# Side-chain substitutions in a minibinder against a PTS EIIB protein

The target is a PTS EIIB type-4 domain-containing protein from Erysipelotrichia.

Target sequence: MAVIQYRLDGRMLHGQVSNFARALNIEEFVVINEKTANDPTQVMLLELAALNAEVDAVSPQDAYELLTSDELEDYRVMVVFKEIFDAVELVKLGYSMKEIVISGMYAKDNENKVKAEACLFVDDKDKEAFRFLEDHGVLLTHQISPEYNKKMVHDLVKF

Starting minibinder sequence: SPAVDAAKARFKEGFGEVLQAASAGEPEAEVLRRFRSVVRGASPDTPHAFIVRIAEKMVAAFKQEGFDEEDLREALEFARSQ

Co-folded model of the target and the binder:
Amino acid sequence: MAVIQYRLDGRMLHGQVSNFARALNIEEFVVINEKTANDPTQVMLLELAALNAEVDAVSPQDAYELLTSDELEDYRVMVVFKEIFDAVELVKLGYSMKEIVISGMYAKDNENKVKAEACLFVDDKDKEAFRFLEDHGVLLTHQISPEYNKKMVHDLVKF
Amino acid sequence: SPAVDAAKARFKEGFGEVLQAASAGEPEAEVLRRFRSVVRGASPDTPHAFIVRIAEKMVAAFKQEGFDEEDLREALEFARSQ
Repeated sequence: MAVIQYRLDGRMLHGQVSNFARALNIEEFVVINEKTANDPTQVMLLELAALNAEVDAVSPQDAYELLTSDELEDYRVMVVFKEIFDAVELVKLGYSMKEIVISGMYAKDNENKVKAEACLFVDDKDKEAFRFLEDHGVLLTHQISPEYNKKMVHDLVKF
Repeated sequence: SPAVDAAKARFKEGFGEVLQAASAGEPEAEVLRRFRSVVRGASPDTPHAFIVRIAEKMVAAFKQEGFDEEDLREALEFARSQ
């Protein structure tokens, strides 16, 4: 099996994802965010953050093609979404996932988000995305770092 | 392999320093000299395909920052020829 875990972290590889990736012996990251994929400076920073693992920074559409191909079959892969909407787009394309583990969702300037839990800031659009994903069979959990107990997002957020 | 993994990490650290030099405002000629030095100094355990792949990403980042495209082409050709 190629994909070991699907994570969401607004800091992508610069947050706690690297700690989980080391524990899981990840060989390749698939970072899914179109803006990031089209920003060569961000891609290079992700390469440096990944140390000896390789990085594919891709749009949701290119991620669908990559993840449904045989290219990654022999590697231990972690998929990392920057935003919950990146996961929604991948599911809309027909991709199936059993679980997404949320390490961090943050508020940017100009955003009116509510802190539901440490490192879990959400608004009504995020809640709509959560509902969509769970309606499509995707379990949403929250775990900031390996030492935390994993919690169900539907226990932390009404959606 | 552990030796290859370590060589890849050291190579990436070298390019991290090149990127920091660019961010610090070093002249483009000096940044590209550092780029070539990292490529030339890569250990034998560093796979050539890996060197080229990382060099391509660094060149793309420098192109976005407005480096001279002819100089970038020459730097990338250097990486590919090593």

All structures and effects described here are computed, by predicting each complex and assessing its interface, and none is measured.

## Mutant 1: K57L

Replacing Lys57, in the binder's third helix, with leucine lowers predicted affinity relative to the starting design. The substitution trades a long, positively charged side chain for a shorter hydrophobic one. Neither version is placed reliably on the target, so no particular contact can be blamed. The starting design remains the current lead.

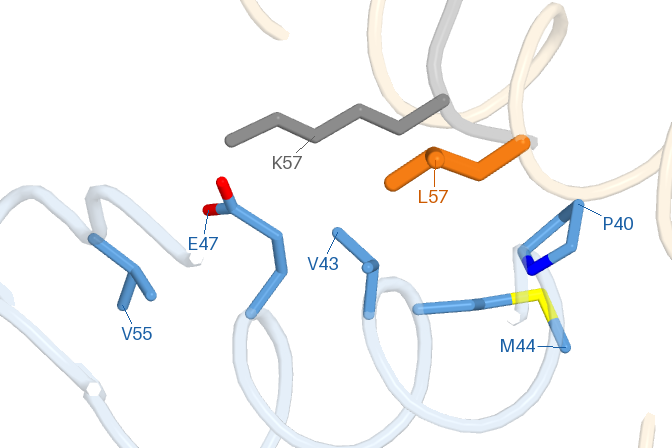
K57L, with the old side chain in gray, the new one in orange, and target residues Pro40, Val43, Met44, Glu47 and Val55 in blue. Only one of the repeated predictions is pictured each time, with dashes for its possible hydrogen bonds; only those that persist from model to model count as bonds in the text.

## Mutant 2: A60G

Computed binding goes down when Ala60, also in binder helix 3, becomes glycine. The binding geometry is uncertain before and after. Glycine removes a methyl group and loosens the backbone, so a less stable helix is one possible cause.

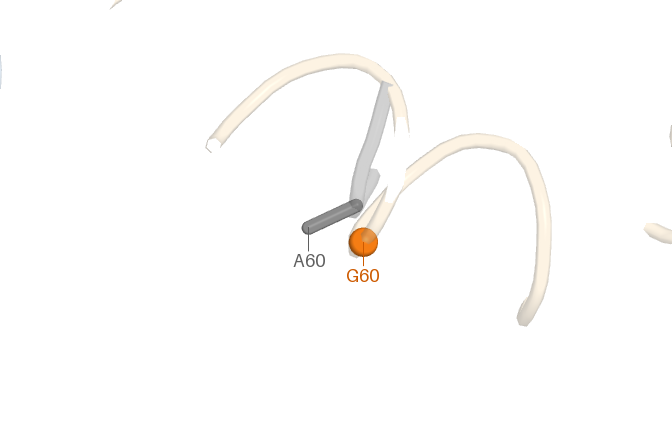
A60G, with the old binder laid onto the new pose and no target residue near enough to draw.

## Mutant 3: M58I

Isoleucine in place of Met58, in the same helix, is predicted to be deleterious. Both residues are hydrophobic, but isoleucine branches at its beta carbon, crowding the helical backbone. Shape may therefore matter here, although neither complex is modelled well enough to show it.

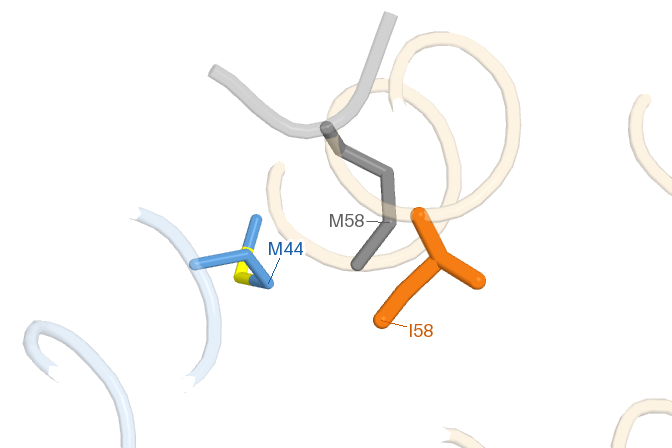
M58I beside target Met44.

## Mutant 4: Q64E

With Gln64 of helix 3 changed to glutamate, the binder is less likely to bind, by the model. The side chain keeps its size but gains a negative charge and loses its hydrogen-bond donor. Either change could be responsible, and there are no dependable contacts to distinguish them.

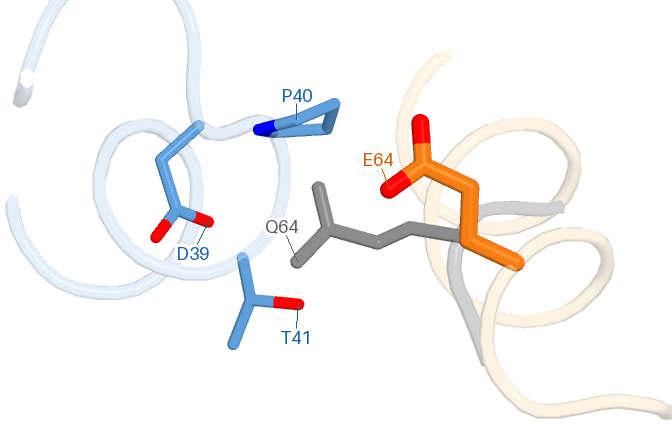
Q64E with target Asp39, Pro40 and Thr41.

## Mutant 5: M58R

Predicted affinity is lower with arginine replacing binder Met58. The binder's placement remains unresolved. A reasonable inference from chemistry alone is that a charged guanidinium group sits poorly where the nonpolar methionine was.

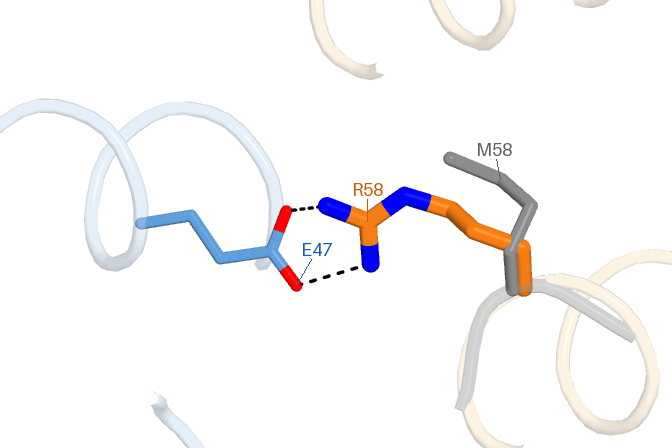
M58R near target Glu47, with the old binder superimposed on the new pose.

## Mutant 6: K12Y

In binder helix 1, Lys12 becomes tyrosine, and computed binding falls. A flexible chain ending in a positive charge gives way to a bulky, neutral ring. With no trustworthy arrangement for either complex, contacts cannot explain the loss.

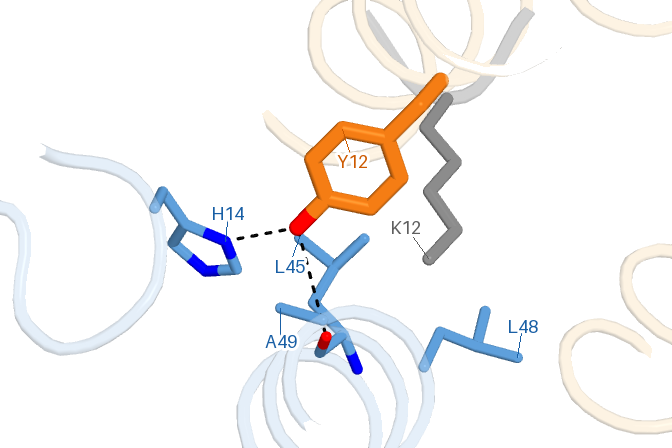
K12Y with target His14, Leu45, Leu48 and Ala49, the old binder overlaid on the new pose.

## Mutant 7: D5Q

Exchanging Asp5, near the beginning of binder helix 1, for glutamine is predicted to be neutral. Removing the charge and lengthening the side chain leave the docking as uncertain as before. The substitution is not carried forward.

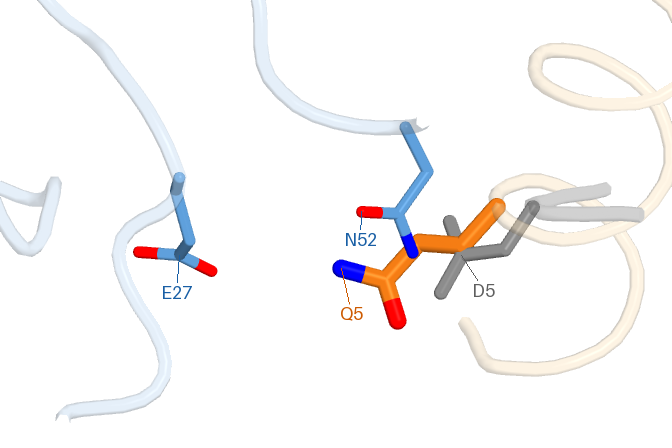
D5Q with target Glu27 and Asn52.

## Mutant 8: Q64I

Isoleucine at binder position 64 gives lower predicted affinity than glutamine, again without a settled binding mode. Isoleucine and glutamate are very different, yet both lack glutamine's amide. Their shared outcome suggests that a neutral group able to donate a hydrogen bond is useful here.

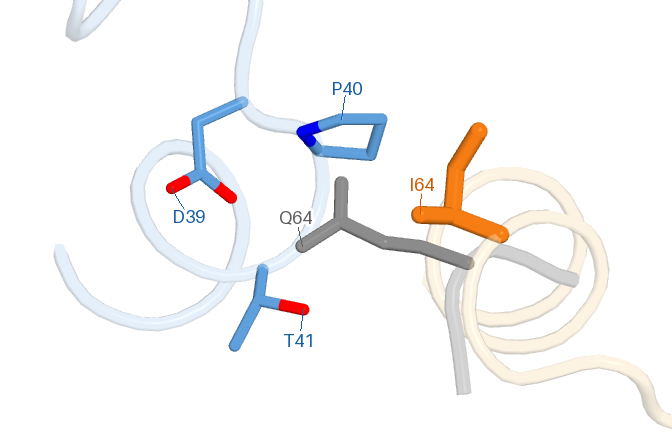
Q64I alongside target Asp39, Pro40 and Thr41.

## Mutant 9: K8R

Changing Lys8 of binder helix 1 to arginine makes binding less likely, by the model. The positive charge is preserved, which hints that arginine's broader, flatter tip is the difficulty. The predicted complexes are too uncertain to confirm this.

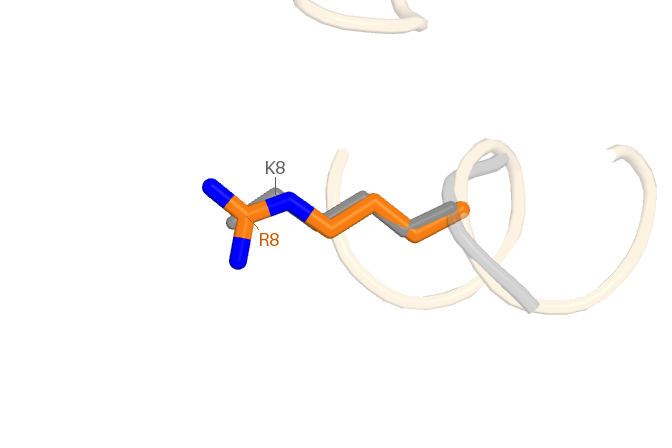
K8R, with the old binder placed on the new pose and no target residue within drawing distance.

## Mutant 10: M58D

Aspartate in place of binder Met58 sends computed binding down. Neither structure supplies reliable contacts. Both a positive and a negative residue have now fared worse than methionine, consistent with a position that prefers nonpolar side chains. Aspartate is also a poor helix former.

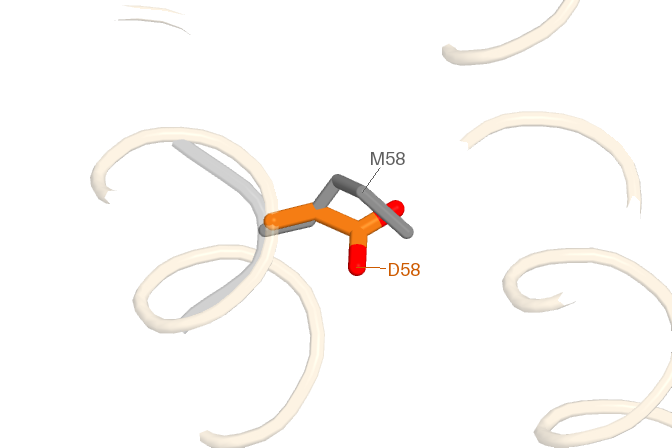
M58D, shown with the old binder laid over the new pose and no target residue close enough to include.

## Mutant 11: M58L

Leucine in place of binder Met58 is predicted to be beneficial. The model now places the binder confidently, with Leu58 resting against Met44 in a helix of the target.

Leucine has the same atoms as isoleucine but branches one carbon farther from the backbone, which suits a helix better. It is also less flexible than methionine, so it may offer target Met44 a better-defined hydrophobic surface. The M58L mutant becomes the current lead.

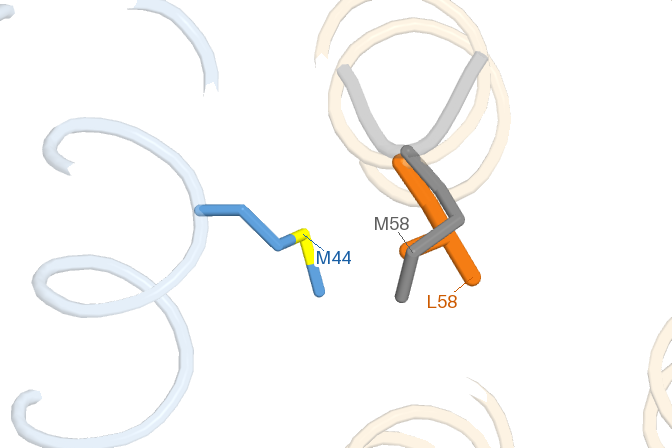
M58L beside target Met44.

## Mutant 12: K12R

When Lys12 of the current lead becomes arginine, predicted affinity is far lower. In the lead, this lysine forms a salt bridge with target Glu47 and hydrogen bonds to the backbone of target Glu47, Leu51 and Ala53. It also lies against target Glu47, Leu48 and Leu51. With arginine, the binder no longer has a well-defined position.

The lysine reaches the place where a target helix gives way to a loop, and helix ends of this kind typically expose backbone carbonyls. Its compact ammonium group probably fits among them in a way that neither arginine's flat tip nor tyrosine's ring can copy. Lys12 stays.

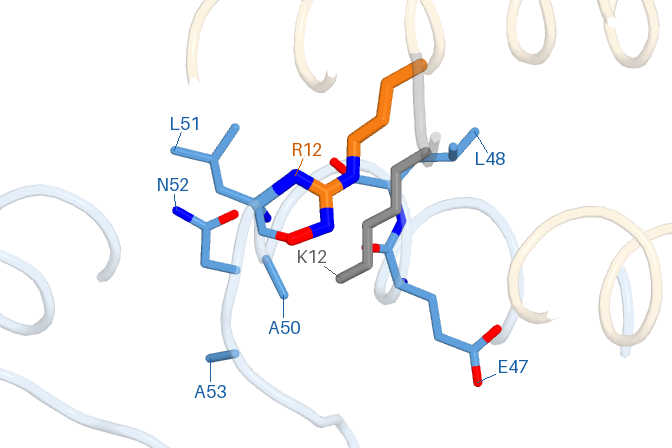
K12R among target Glu47, Leu48, Ala50, Leu51, Asn52 and Ala53.

## Mutant 13: L58A

Trimming binder Leu58 to alanine reduces computed binding. Leucine touches target Met44, whereas the alanine mutant cannot be docked with confidence. A methyl group is presumably too short to preserve that contact, so position 58 appears to need reach and shape as well as hydrophobicity. The lead keeps Leu58.

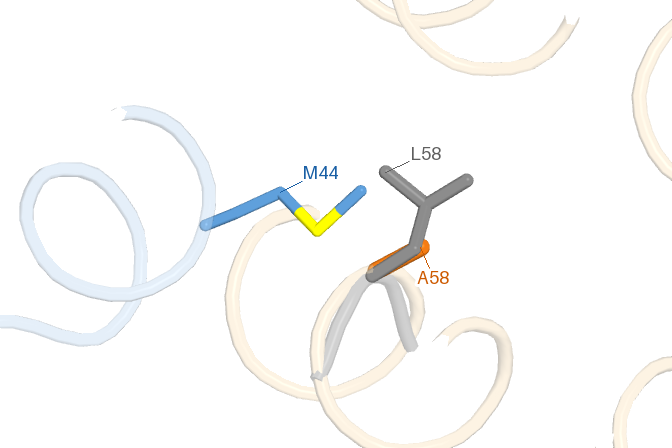
L58A next to target Met44.

## Mutant 14: A9I

With isoleucine replacing Ala9 in binder helix 1, predicted affinity is far higher. Alanine makes no consistent contact with the target, while isoleucine reaches Leu51 and Asn52 in a target loop. Elsewhere, binder Phe15 now meets target Met44, and binder Gln64 gains a hydrogen bond to the backbone of target Thr41.

The larger hydrophobic side chain plausibly fills a gap beside target Leu51. The new contacts farther away suggest that it also helps seat the whole binder. This mutant, carrying M58L and A9I, becomes the current lead.

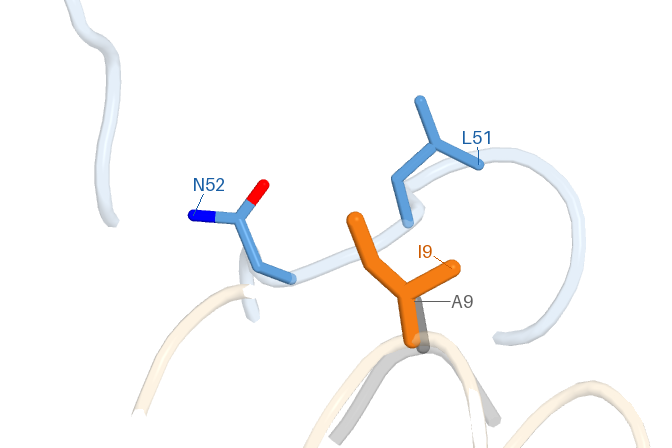
A9I with target Leu51 and Asn52.

## Mutant 15: A61L

Enlarging Ala61 of binder helix 3 to leucine is predicted to be strongly deleterious. The alanine already sits against target Thr41, and with leucine the model loses its clear placement of the binder. Unlike Ala9, this residue probably has no gap to fill, so extra bulk would push the surfaces apart. Ala61 is retained.

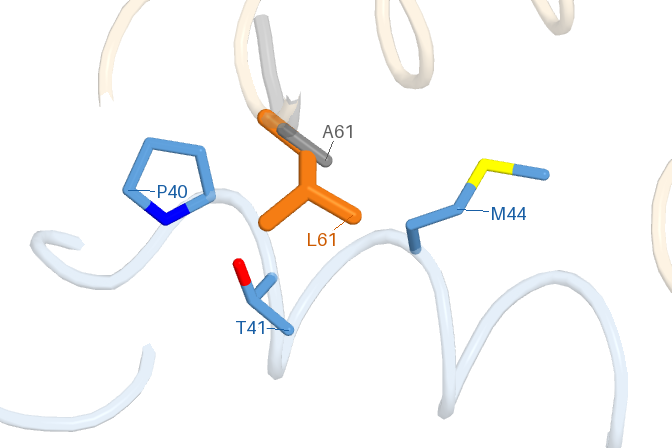
A61L with target Pro40, Thr41 and Met44, the mutant laid onto the earlier design's pose.

## Mutant 16: G16Y

Computed binding drops sharply when Gly16 in binder helix 1 becomes tyrosine. Glycine only grazes target Leu48, while tyrosine presses against it, and a salt bridge appears between binder Arg53 and target Asp56. However, binder Phe15 and Leu58 both lose contact with target Met44, and binder Gln64 loses its hydrogen bond to target Asp39.

The ring seems to act as a wedge, gaining a local contact while shifting the binder away from more valuable ones. The current lead is unchanged.

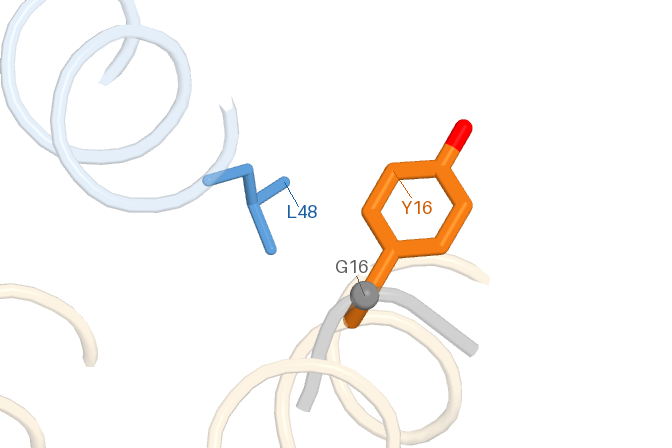
G16Y beside target Leu48.

## Mutant 17: S23L

Replacing Ser23, farther along binder helix 1, with leucine makes the design more likely to bind, by the model. Serine has no persistent partner on the target, whereas leucine settles against target Thr41. Binder Leu19 also gains contact with target Met44, although the hydrogen bond from binder Gln64 to target Thr41 is lost.

Leucine favors helices and can pair with the nonpolar part of a threonine. The added hydrophobic contact apparently outweighs the lost hydrogen bond, and S23L is kept.

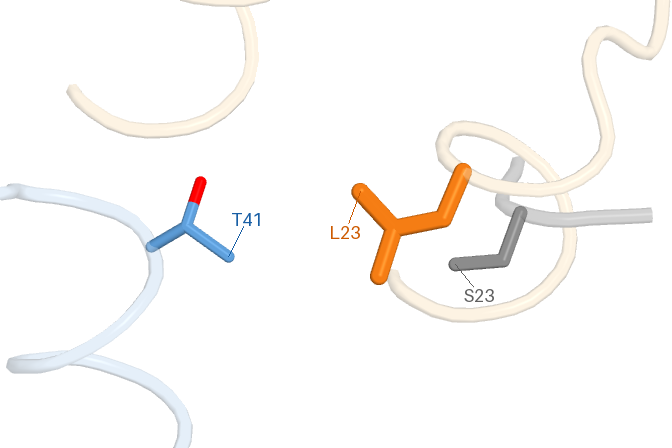
S23L beside target Thr41.

## What the predictions favor for this target

The best design of the series combines A9I, S23L and M58L. Its predicted affinity is far higher than that of the starting design, and its interface is modelled with confidence.

Final sequence: SPAVDAAKIRFKEGFGEVLQAALAGEPEAEVLRRFRSVVRGASPDTPHAFIVRIAEKLVAAFKQEGFDEEDLREALEFARSQ

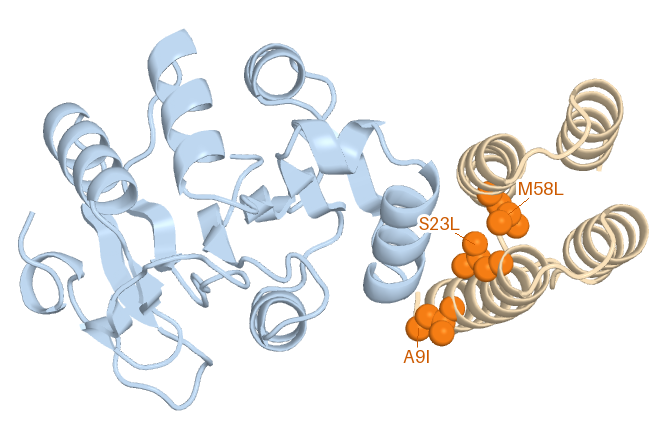
The whole final complex, with the target in pale blue, the binder in pale orange, and the side chains changed by A9I, S23L and M58L as orange spheres.

The predictions favor hydrophobic side chains on binder helices 1 and 3, facing the target helix that begins around Pro40. Target Met44 is central, contacted by binder Phe15, Leu19, Ile54 and Leu58. At position 58, leucine does best among the residues tried, while charged, beta-branched and very short side chains fare worse. The patch benefits from extension at both ends, with binder Ile9 against target Leu51 and Asn52, and binder Leu23 against target Thr41.

Around this patch, the model favors specific polar groups. Binder position 12 calls for lysine, which engages target Glu47 and the nearby backbone. Binder Lys57 also pairs with target Glu47 and hydrogen bonds to the backbone of target Val55, while binder Arg53 pairs with target Glu54. Binder Gln64 offers its amide to target Asp39 and, together with binder Ala60, covers target Pro40. Binder Asp5 and Lys8 border target Asn52.

The predictions argue against bulky residues at binder positions 16 and 61, where the surfaces already meet, and against glycine at position 60. They also warn against treating arginine as equivalent to lysine at positions 8 and 12. Added hydrophobic bulk is favored where a small residue falls short of the target, provided the contacts around target Met44 stay intact.